The target was a NIPSNAP family protein from Micromonosporaceae, or possibly a single domain of one. The site lay across helices and the adjoining edge of a strand, and the binder was a 124-residue nanobody, numbered here sequentially along its chain.

Target sequence: MITCVVHYVIDPGRTEAFERFARAWMRLVNKHGGIHHGYFLPAEGASDRAEALFSFESLAAYERYRARFGTDPEFIAADRIRDESGCVLRYDRTFMRPLLPDS

Starting nanobody: QVQLVESVGGLVQPGDSLRLSCAASGPISMFDALAWFRQVPGKEREFVSHIRSNGKTNYADSVEGRFTISRDSAKRTVYLQMNTLAPEDTAAYYCAASYSFSGGALAEEYVNSWGQGTLVTVSS

Computed backbone of the complex, before any changes:
């Protein structure tokens, strides 16, 4: 299992658009073989930082998910929310090995 | 730790076309941007073009309209089609990959993997 951690710098004036993007993206990750652990939005501290975490069984499973981005209408629509609104100023991703508590 | 290897460049004449390819040792669909940079000897390496995971492209002003970036995820390869080459396009060309996005040209400090570089010479 591998977890993708996404570090966002967002526009605090466009949080409604960011939330629409995030809700769409969570559904798409879950639909395409991933487990989305949620988006974490500013509450206390910096007003322009957000985090998202989601996992796939393997890098191969992650690759299959990513291969849909340029052609799948739902991914294209979600990308348009982000790109046209300008709600995300920058992001970077790190792939991590999860160490999760026992359920 | 995806390794990137550029195709052999070459010596061409002004007005010629040349296509560079960059083979990856692993999946390229994981990156947010795949890019080409170039470096004229004695100068700073400069951005040429990138393609984002959603297929959107961006070009340096000096190459826009002449160069086209593309990718083939099944072949794990990124391409640079260079048309209407001029002597000022003479440089070492580098393939690059990044897990980062910003609105605009990809900054060098956000590149996670570099190719070894390949020389393209356009005779004067």
């Amino acid at each position: 299992m591998i977890t993708c951690v996404v570090h966002y710098v967002i526009d605090p004036g466009r949080t409604e658009a960011f939330e629409r993007f995030a809700r769409a993206w969570m559904r798409l990750v879950n639909k395409h073989g991933g487990i989305h652990h949620g988006y974490f939005l500013p509450a206390e501290g910096a007003s322009d930082r957000a985090e998202a975490l989601f996992s796939f069984e393997s890098l191969a499973a992650y690759e299959r998910y990513r291969a849909r981005f340029g052609t799948d209408p739902e991914f294209i629509a979600a990308d348009r929310i982000r790109d046209e609104s300008g709600c995300v100023l920058r992001y970077d991703r790190t792939f991590m090995r999860p160490l999760l508590p026992d359920s | 730790q995806v390794q990137l290897v550029e195709s052999v460049g070459g010596l061409v004449q002004p007005g010629d076309s040349l296509r560079l390819s960059c083979a990856a040792s692993g999946p390229i669909s994981m990156f947010d941007a795949l890019a080409w940079f170039r470096q004229v000897p004695g100068k700073e390496r400069e951005f040429v073009s990138h393609i984002r995971s959603n297929g959107k492209t961006n070009y340096a002003d000096s190459v826009e309209g002449r160069f086209t970036i593309s990718r083939d995820s099944a072949k794990r390869t990124v391409y640079l089609q260079m048309n209407t080459l001029a002597p000022e396009d003479t440089a070492a060309y580098y393939c690059a990959a990044s897990y980062s996005f910003s609105g605009g040209a990809l900054a060098e400090e956000y590149v996670n993997s570099w190719g070894q570089g390949t020389l393209v010479t356009v005779s004067s």

On the target, the helices supplied Tyr62, Glu63, Arg66, Phe69, Asp79, Arg82 and Asp83, and a loop at Gly86 to Val88 led into the strand from Leu89 to Phe95. The nanobody began with CDR1 around Arg66 and Arg93, CDR2 near Arg66 and Asp83, and CDR3 paired with the strand. Binding was never measured; all structures and outcomes here were computed predictions. Each step was made on, and compared with, the best design so far, called the reference.

## Step 1: Ser102 to Asn

Relative to the reference, Ser102 to Asn in CDR3 left the predicted association about the same. The serine had only grazed the target's Leu89 and Arg90. Asparagine settled against Arg90, but this peripheral contact apparently counted for little, and the starting design remained the reference.

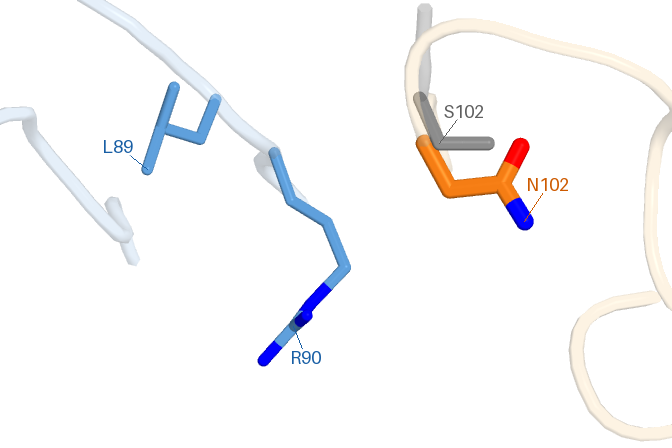
Ser102 to Asn beside Leu89 and Arg90, with the old side chain in gray, the new one in orange and target residues in blue. Each close-up shows one of several predicted models, with close polar atoms joined by dashes; the discussion ignores those that don't recur across predictions.

## Step 2: Gly103 to Arg

With Gly103 to Arg in CDR3, predicted binding went up sharply. Glycine, having no side chain, had merely brushed the target's Leu89, whereas arginine hydrogen-bonded to the backbone of Asp83 and Val88. Reaching this stretch probably gave CDR3 an extra anchor. The binder's Met30 lost its contacts with the target's Arg93 and Phe95, evidently an affordable cost. This design became the reference.

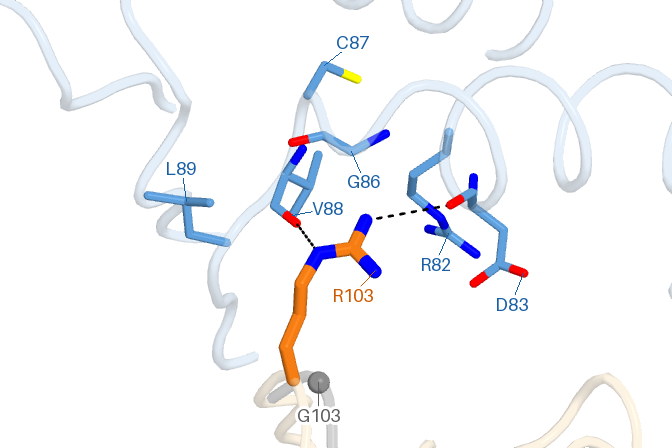
Gly103 to Arg, with the target's Asp83, Gly86, Val88 and Leu89.

## Step 3: Phe31 to Leu

Upon changing Phe31 to Leu in CDR1, the complex was predicted to form less readily. Both residues hydrogen-bonded to the target's Arg66 through their backbone, and the binder's Met30 even recovered its contacts with Arg93 and Phe95. The contacts therefore did not explain the decline, though the ring may have helped shape the loop. Phe31 stayed.

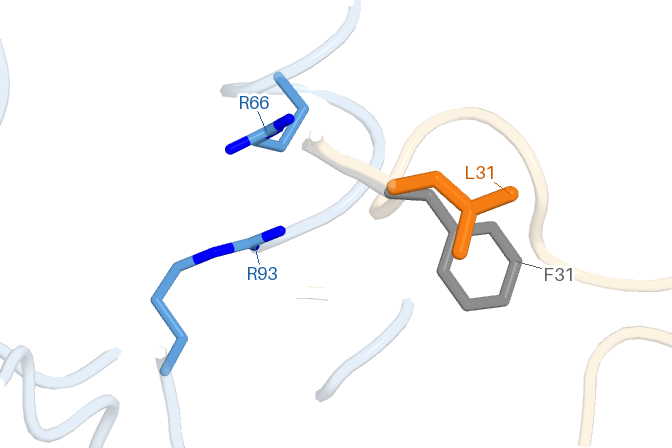
Phe31 to Leu near the target's Arg66 and Arg93.

## Step 4: Phe31 to Glu

The Phe31 to Glu variant was predicted to bind the target far worse and was dropped. Again the backbone bond to the target's Arg66 survived and Met30 regained its contacts, so the interface offered no clear cause. Glutamate formed no salt bridge with the nearby arginines. If this position supported CDR1, a charged side chain would plausibly be a poorer substitute for the ring than leucine.

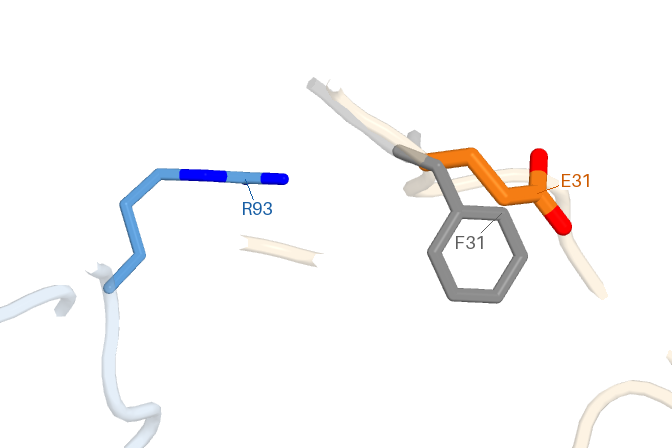
Phe31 to Glu, shown with the target's Arg93.

## Step 5: Asp32 to Asn

Asp32 to Asn in CDR1 greatly weakened the predicted association. In the reference, the aspartate formed salt bridges with the target's Arg66 and Arg93, and both hydrogen-bonded to and rested against Tyr91. With asparagine, the nanobody could not be placed reliably. Since the two side chains are nearly the same size, the missing negative charge was the likely cause. Asp32 was retained.

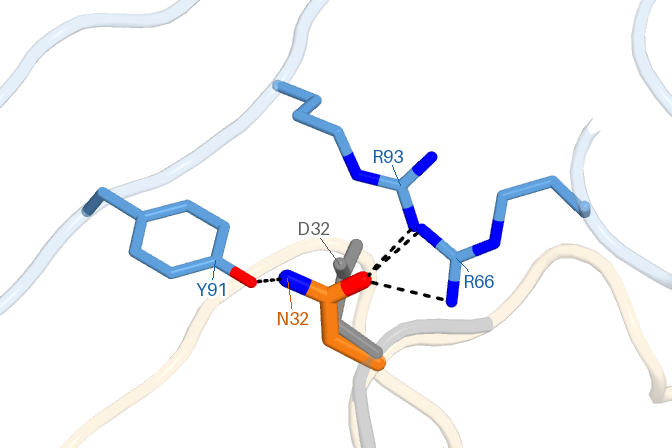
Asp32 to Asn among the target's Arg66, Tyr91 and Arg93.

## Step 6: Pro27 to Lys and Ser100 to Arg

When Pro27 to Lys in CDR1 was combined with Ser100 to Arg in CDR3, predicted binding fell steeply. The proline had lain against the target's Glu63 and the serine against Asp92. Although each new positive charge might have paired with an acid, no dependable binding arrangement emerged. Lost loop rigidity or crowding along the strand could have been responsible, but the edits could not be judged separately. Neither was kept.

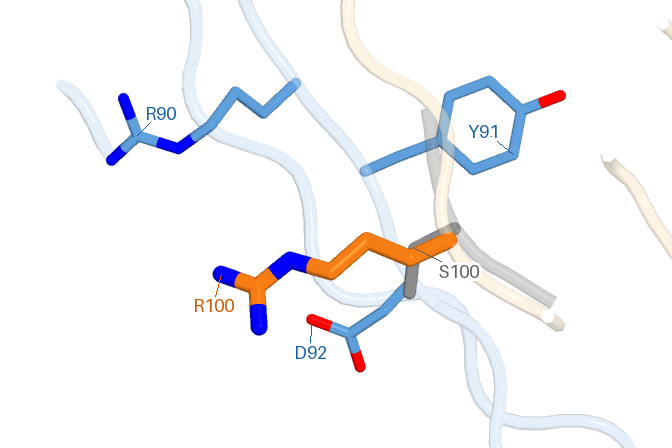
Ser100 to Arg beside the target's Arg90, Tyr91 and Asp92.

## Step 7: Ser53 to Tyr

After Ser53 to Tyr in CDR2, the modelled complex formed more readily. The serine in the reference made only glancing contact with the target's Arg66. Tyrosine packed against Phe69 and Asp79 and hydrogen-bonded to Asp79 and Arg82, suggesting that a ring with a polar tip suited this partly aromatic, partly charged patch. The binder's Arg103 also traded its bond to Val88 for a backbone pairing with Leu89. Tyr53 joined Arg103 in the reference.

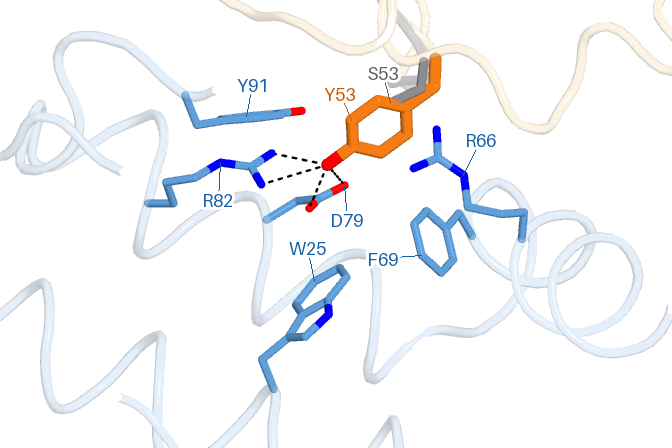
Ser53 to Tyr, with the target's Arg66, Phe69, Asp79 and Arg82.

## Step 8: Asp32 to Tyr

The Asp32 to Tyr variant was expected to bind much worse. In place of the aspartate's links to the target's Arg66, Arg93 and Tyr91, the prediction gave no trustworthy placement of the binder. Tyrosine added bulk, but like asparagine it removed the charge, which again pointed to a need for an acid between the arginines. The reference was unchanged.

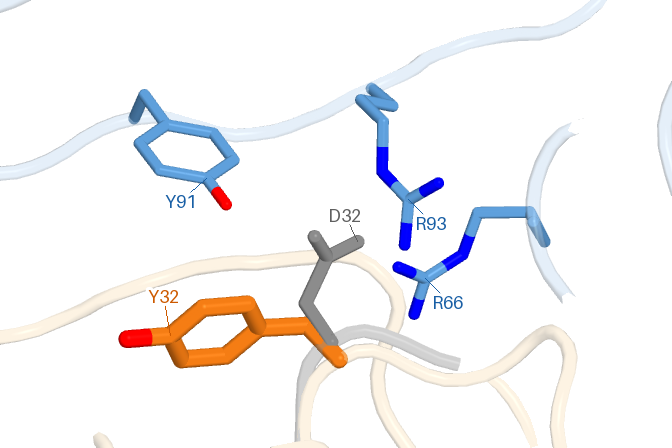
Asp32 to Tyr, with the target's Arg66, Tyr91 and Arg93.

## Step 9: Phe101 to Tyr

Phe101 to Tyr in CDR3 did not appreciably alter the predicted association. Either ring lay against the target's Tyr91, with the same backbone-to-backbone hydrogen bonding to that residue. The added hydroxyl found no partner on the target and seemed simply to be tolerated, so Phe101 was left in place.

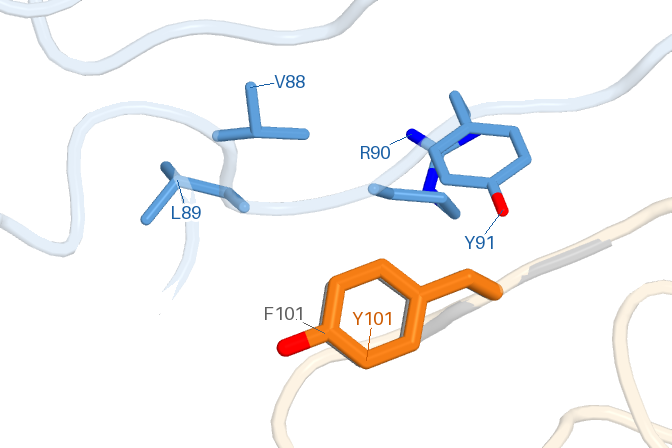
Phe101 to Tyr along the target's Val88, Leu89, Arg90 and Tyr91.

## Step 10: Ser100 to Thr

For Ser100 to Thr, predicted binding went down. Threonine kept the serine's contact with the target's Asp92 and added one with Arg90, so more contact did not mean a better design. This position sat between the binder residues that paired with the target strand, where a branched side chain may have fitted less comfortably. The edit was discarded.

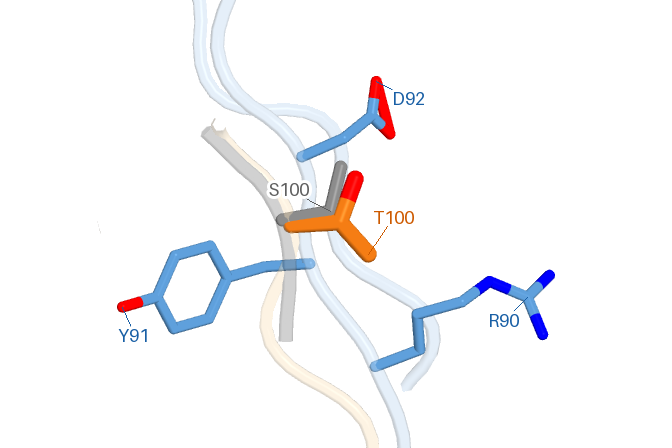
Ser100 to Thr next to the target's Arg90, Tyr91 and Asp92.

## Step 11: Met30 to Ile

Upon changing Met30 to Ile in CDR1, the complex was predicted to form more readily. Both side chains nestled against the target's Tyr62 and Glu63, so the contacts alone did not account for the gain. Isoleucine is hydrophobic like methionine but less flexible, and may have sat more steadily on the helix. It was carried into the reference.

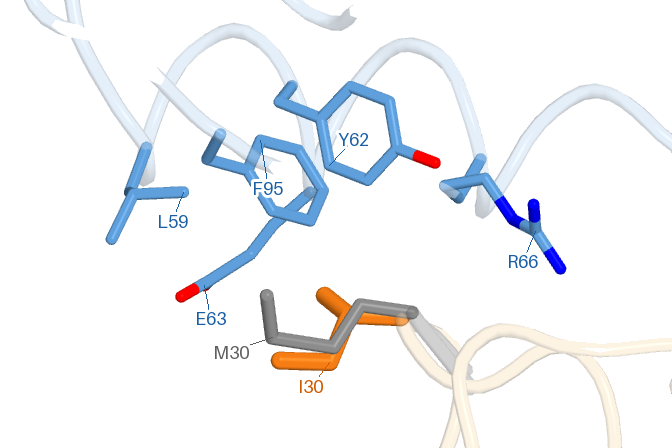
Met30 to Ile, with the target's Tyr62, Glu63, Arg66 and Phe95.

## Step 12: Tyr53 to Arg

The Tyr53 to Arg variant bound far worse in the prediction. Arginine still touched the target's Phe69 and made a salt bridge with Asp79, but it gave up the tyrosine's hydrogen bond to Arg82 and brought positive charge close to both Arg66 and Arg82. The binder's Arg52 also lost its salt bridge with Asp83. Repulsion probably outweighed the new ion pair, and Tyr53 stayed.

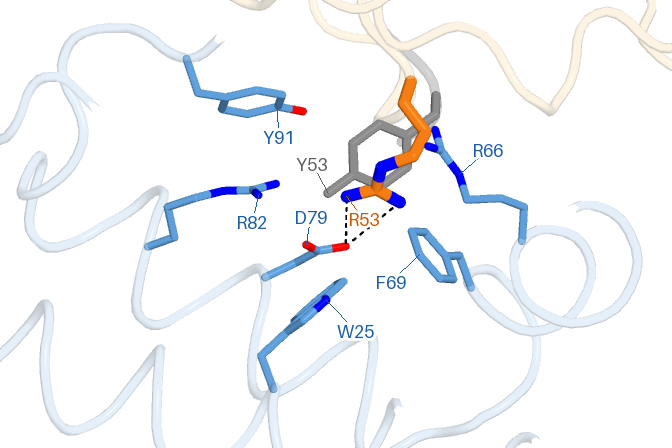
Tyr53 to Arg among the target's Arg66, Phe69, Asp79 and Arg82.

## Step 13: Arg52 to Phe and Ser102 to Thr

Together, Arg52 to Phe in CDR2 and Ser102 to Thr in CDR3 strengthened the predicted association. Arg52 had formed a salt bridge with the target's Asp83 while sitting near the like-charged Arg82; phenylalanine made no lasting contact with the target. Thr102 skimmed Leu89 and Arg90 as serine had, and the binder's Phe101 gained packing against Arg90. Relief of repulsion or a better-seated CDR3 may have helped, but neither edit could be credited alone. Both entered the reference.

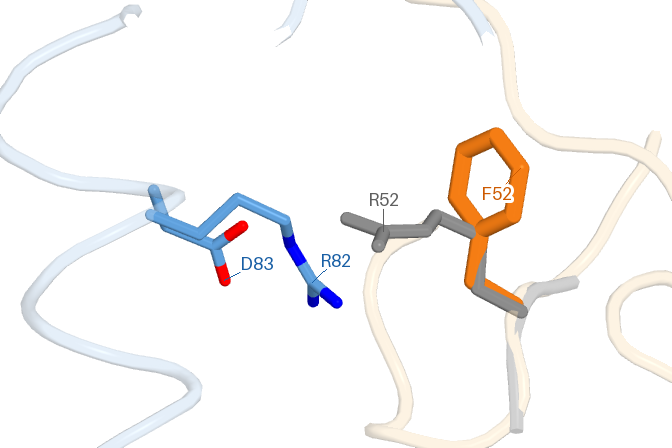
Arg52 to Phe near the target's Arg82 and Asp83.

## Step 14: Tyr53 to Glu and Phe101 to Gly

With Tyr53 to Glu and Phe101 to Gly, predicted binding dropped sharply. Glutamate still met the target's Phe69 but lost the hydrogen bonds to Asp79 and Arg82. Glycine preserved the backbone pairing with Tyr91 while giving up all the ring's packing from Val88 to Tyr91. The binder's Arg103, by then bonded to the backbone of Gly86, lost that link too. Removing either ring could have been costly, and the pair was rejected.

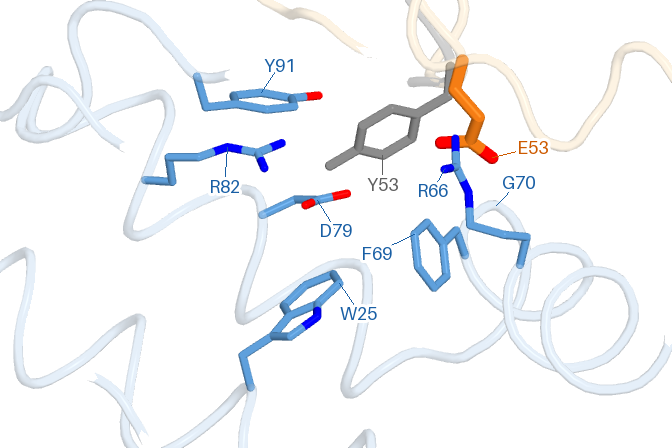
Tyr53 to Glu, with the target's Arg66, Phe69, Asp79 and Arg82.

## Step 15: Tyr99 to Leu

After Tyr99 to Leu in CDR3, the modelled complex formed less readily. Leucine kept the backbone pairing with the target's Arg93 and the packing against Arg93 and Phe95. However, the binder's Asp32 lost its salt bridge with Arg66, while Ile30 gained a backbone bond to that arginine. The flat ring may have covered the strand better and helped keep CDR1 aligned. Tyr99 was retained.

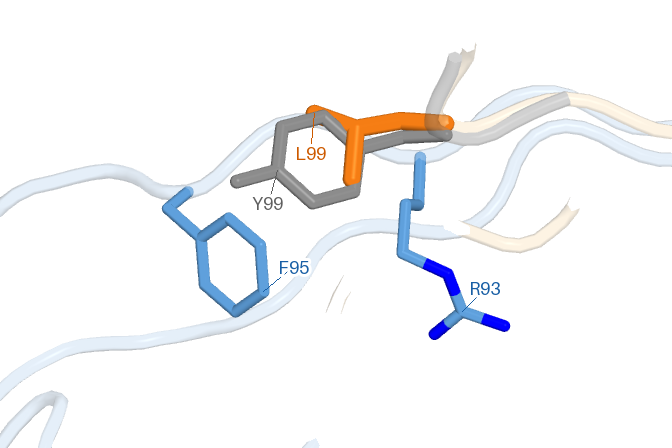
Tyr99 to Leu against the target's Arg93 and Phe95.

## Step 16: Ser29 to Asn and Arg103 to Leu

The variant with Ser29 to Asn in CDR1 and Arg103 to Leu in CDR3 was predicted to bind about the same. Asn29 kept its backbone bond to the target's Arg66 and added a hydrogen bond to the backbone of Glu63. Leu103 exchanged the arginine's hydrogen bond and packing at Gly86 for packing against Leu89. Either both edits were near neutral or one offset the other, leaving open whether position 103 needed a charge. The reference stood.

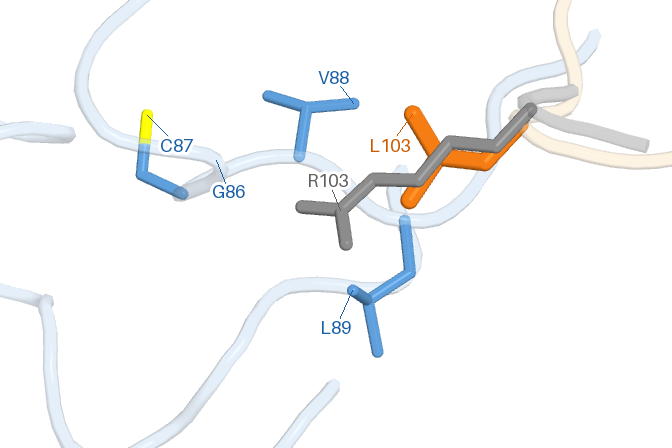
Arg103 to Leu beside the target's Gly86, Cys87, Val88 and Leu89.

## Step 17: Tyr53 to Thr

Relative to the reference, Tyr53 to Thr weakened the predicted association. Threonine hydrogen-bonded to the target's Arg66 and packed against Arg66 and Phe69, but the bonds to Asp79 and Arg82 disappeared, as did the link from the binder's Arg103 to Gly86. Like the original serine, it was probably too short to span the patch. The edit was not kept.

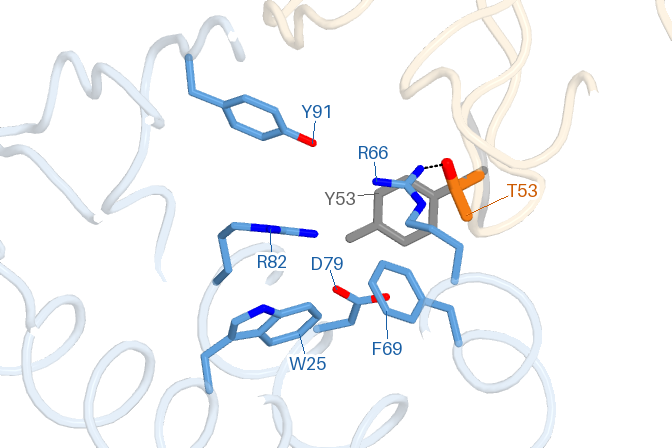
Tyr53 to Thr, with the target's Arg66, Phe69, Asp79 and Arg82.

## The resulting design

The best design was the reference from step 13, carrying Met30 to Ile, Arg52 to Phe, Ser53 to Tyr, Ser102 to Thr and Gly103 to Arg. It was predicted to bind far better than the starting nanobody, with a confidently modelled interface. That interface also included a hydrogen bond from the binder's Asn54 to the target's Asp83, and packing of the binder's Tyr110 against Asp92.

Final nanobody: QVQLVESVGGLVQPGDSLRLSCAASGPISIFDALAWFRQVPGKEREFVSHIFYNGKTNYADSVEGRFTISRDSAKRTVYLQMNTLAPEDTAAYYCAASYSFTRGALAEEYVNSWGQGTLVTVSS

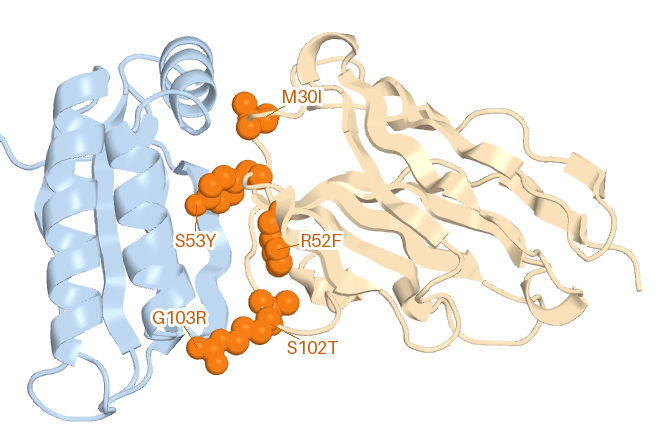
The whole final complex, with the target in pale blue, the binder in pale orange and side chains that differ from the start as orange spheres.

## What the target wanted

In CDR1, the predictions favored an aspartate at position 32, bridging the target's Arg66 and Arg93 beside Tyr91. Around it, they preferred isoleucine at 30 against the target's Tyr62 and Glu63, and phenylalanine at 31. In CDR2, they favored tyrosine at 53, long enough to lie on the target's Phe69 and hydrogen-bond to Asp79 and Arg82. The salt bridge from position 52 appeared dispensable, at least alongside Thr102.

In CDR3, the predictions favored backbone pairing with the target's Tyr91 and Arg93, supported by tyrosine at 99, a small serine at 100 and an aromatic ring at 101. Position 103 did much better with arginine reaching the target's Asp83 to Leu89 stretch than with glycine, although leucine held level when paired with Asn29.

The predictions argued against removing the charge at binder position 32, replacing the rings at 31 or 99, enlarging 100, or putting a short or positively charged side chain at 53. An added contact or salt bridge was not enough in itself, especially where it brought positive charge near the target's arginines.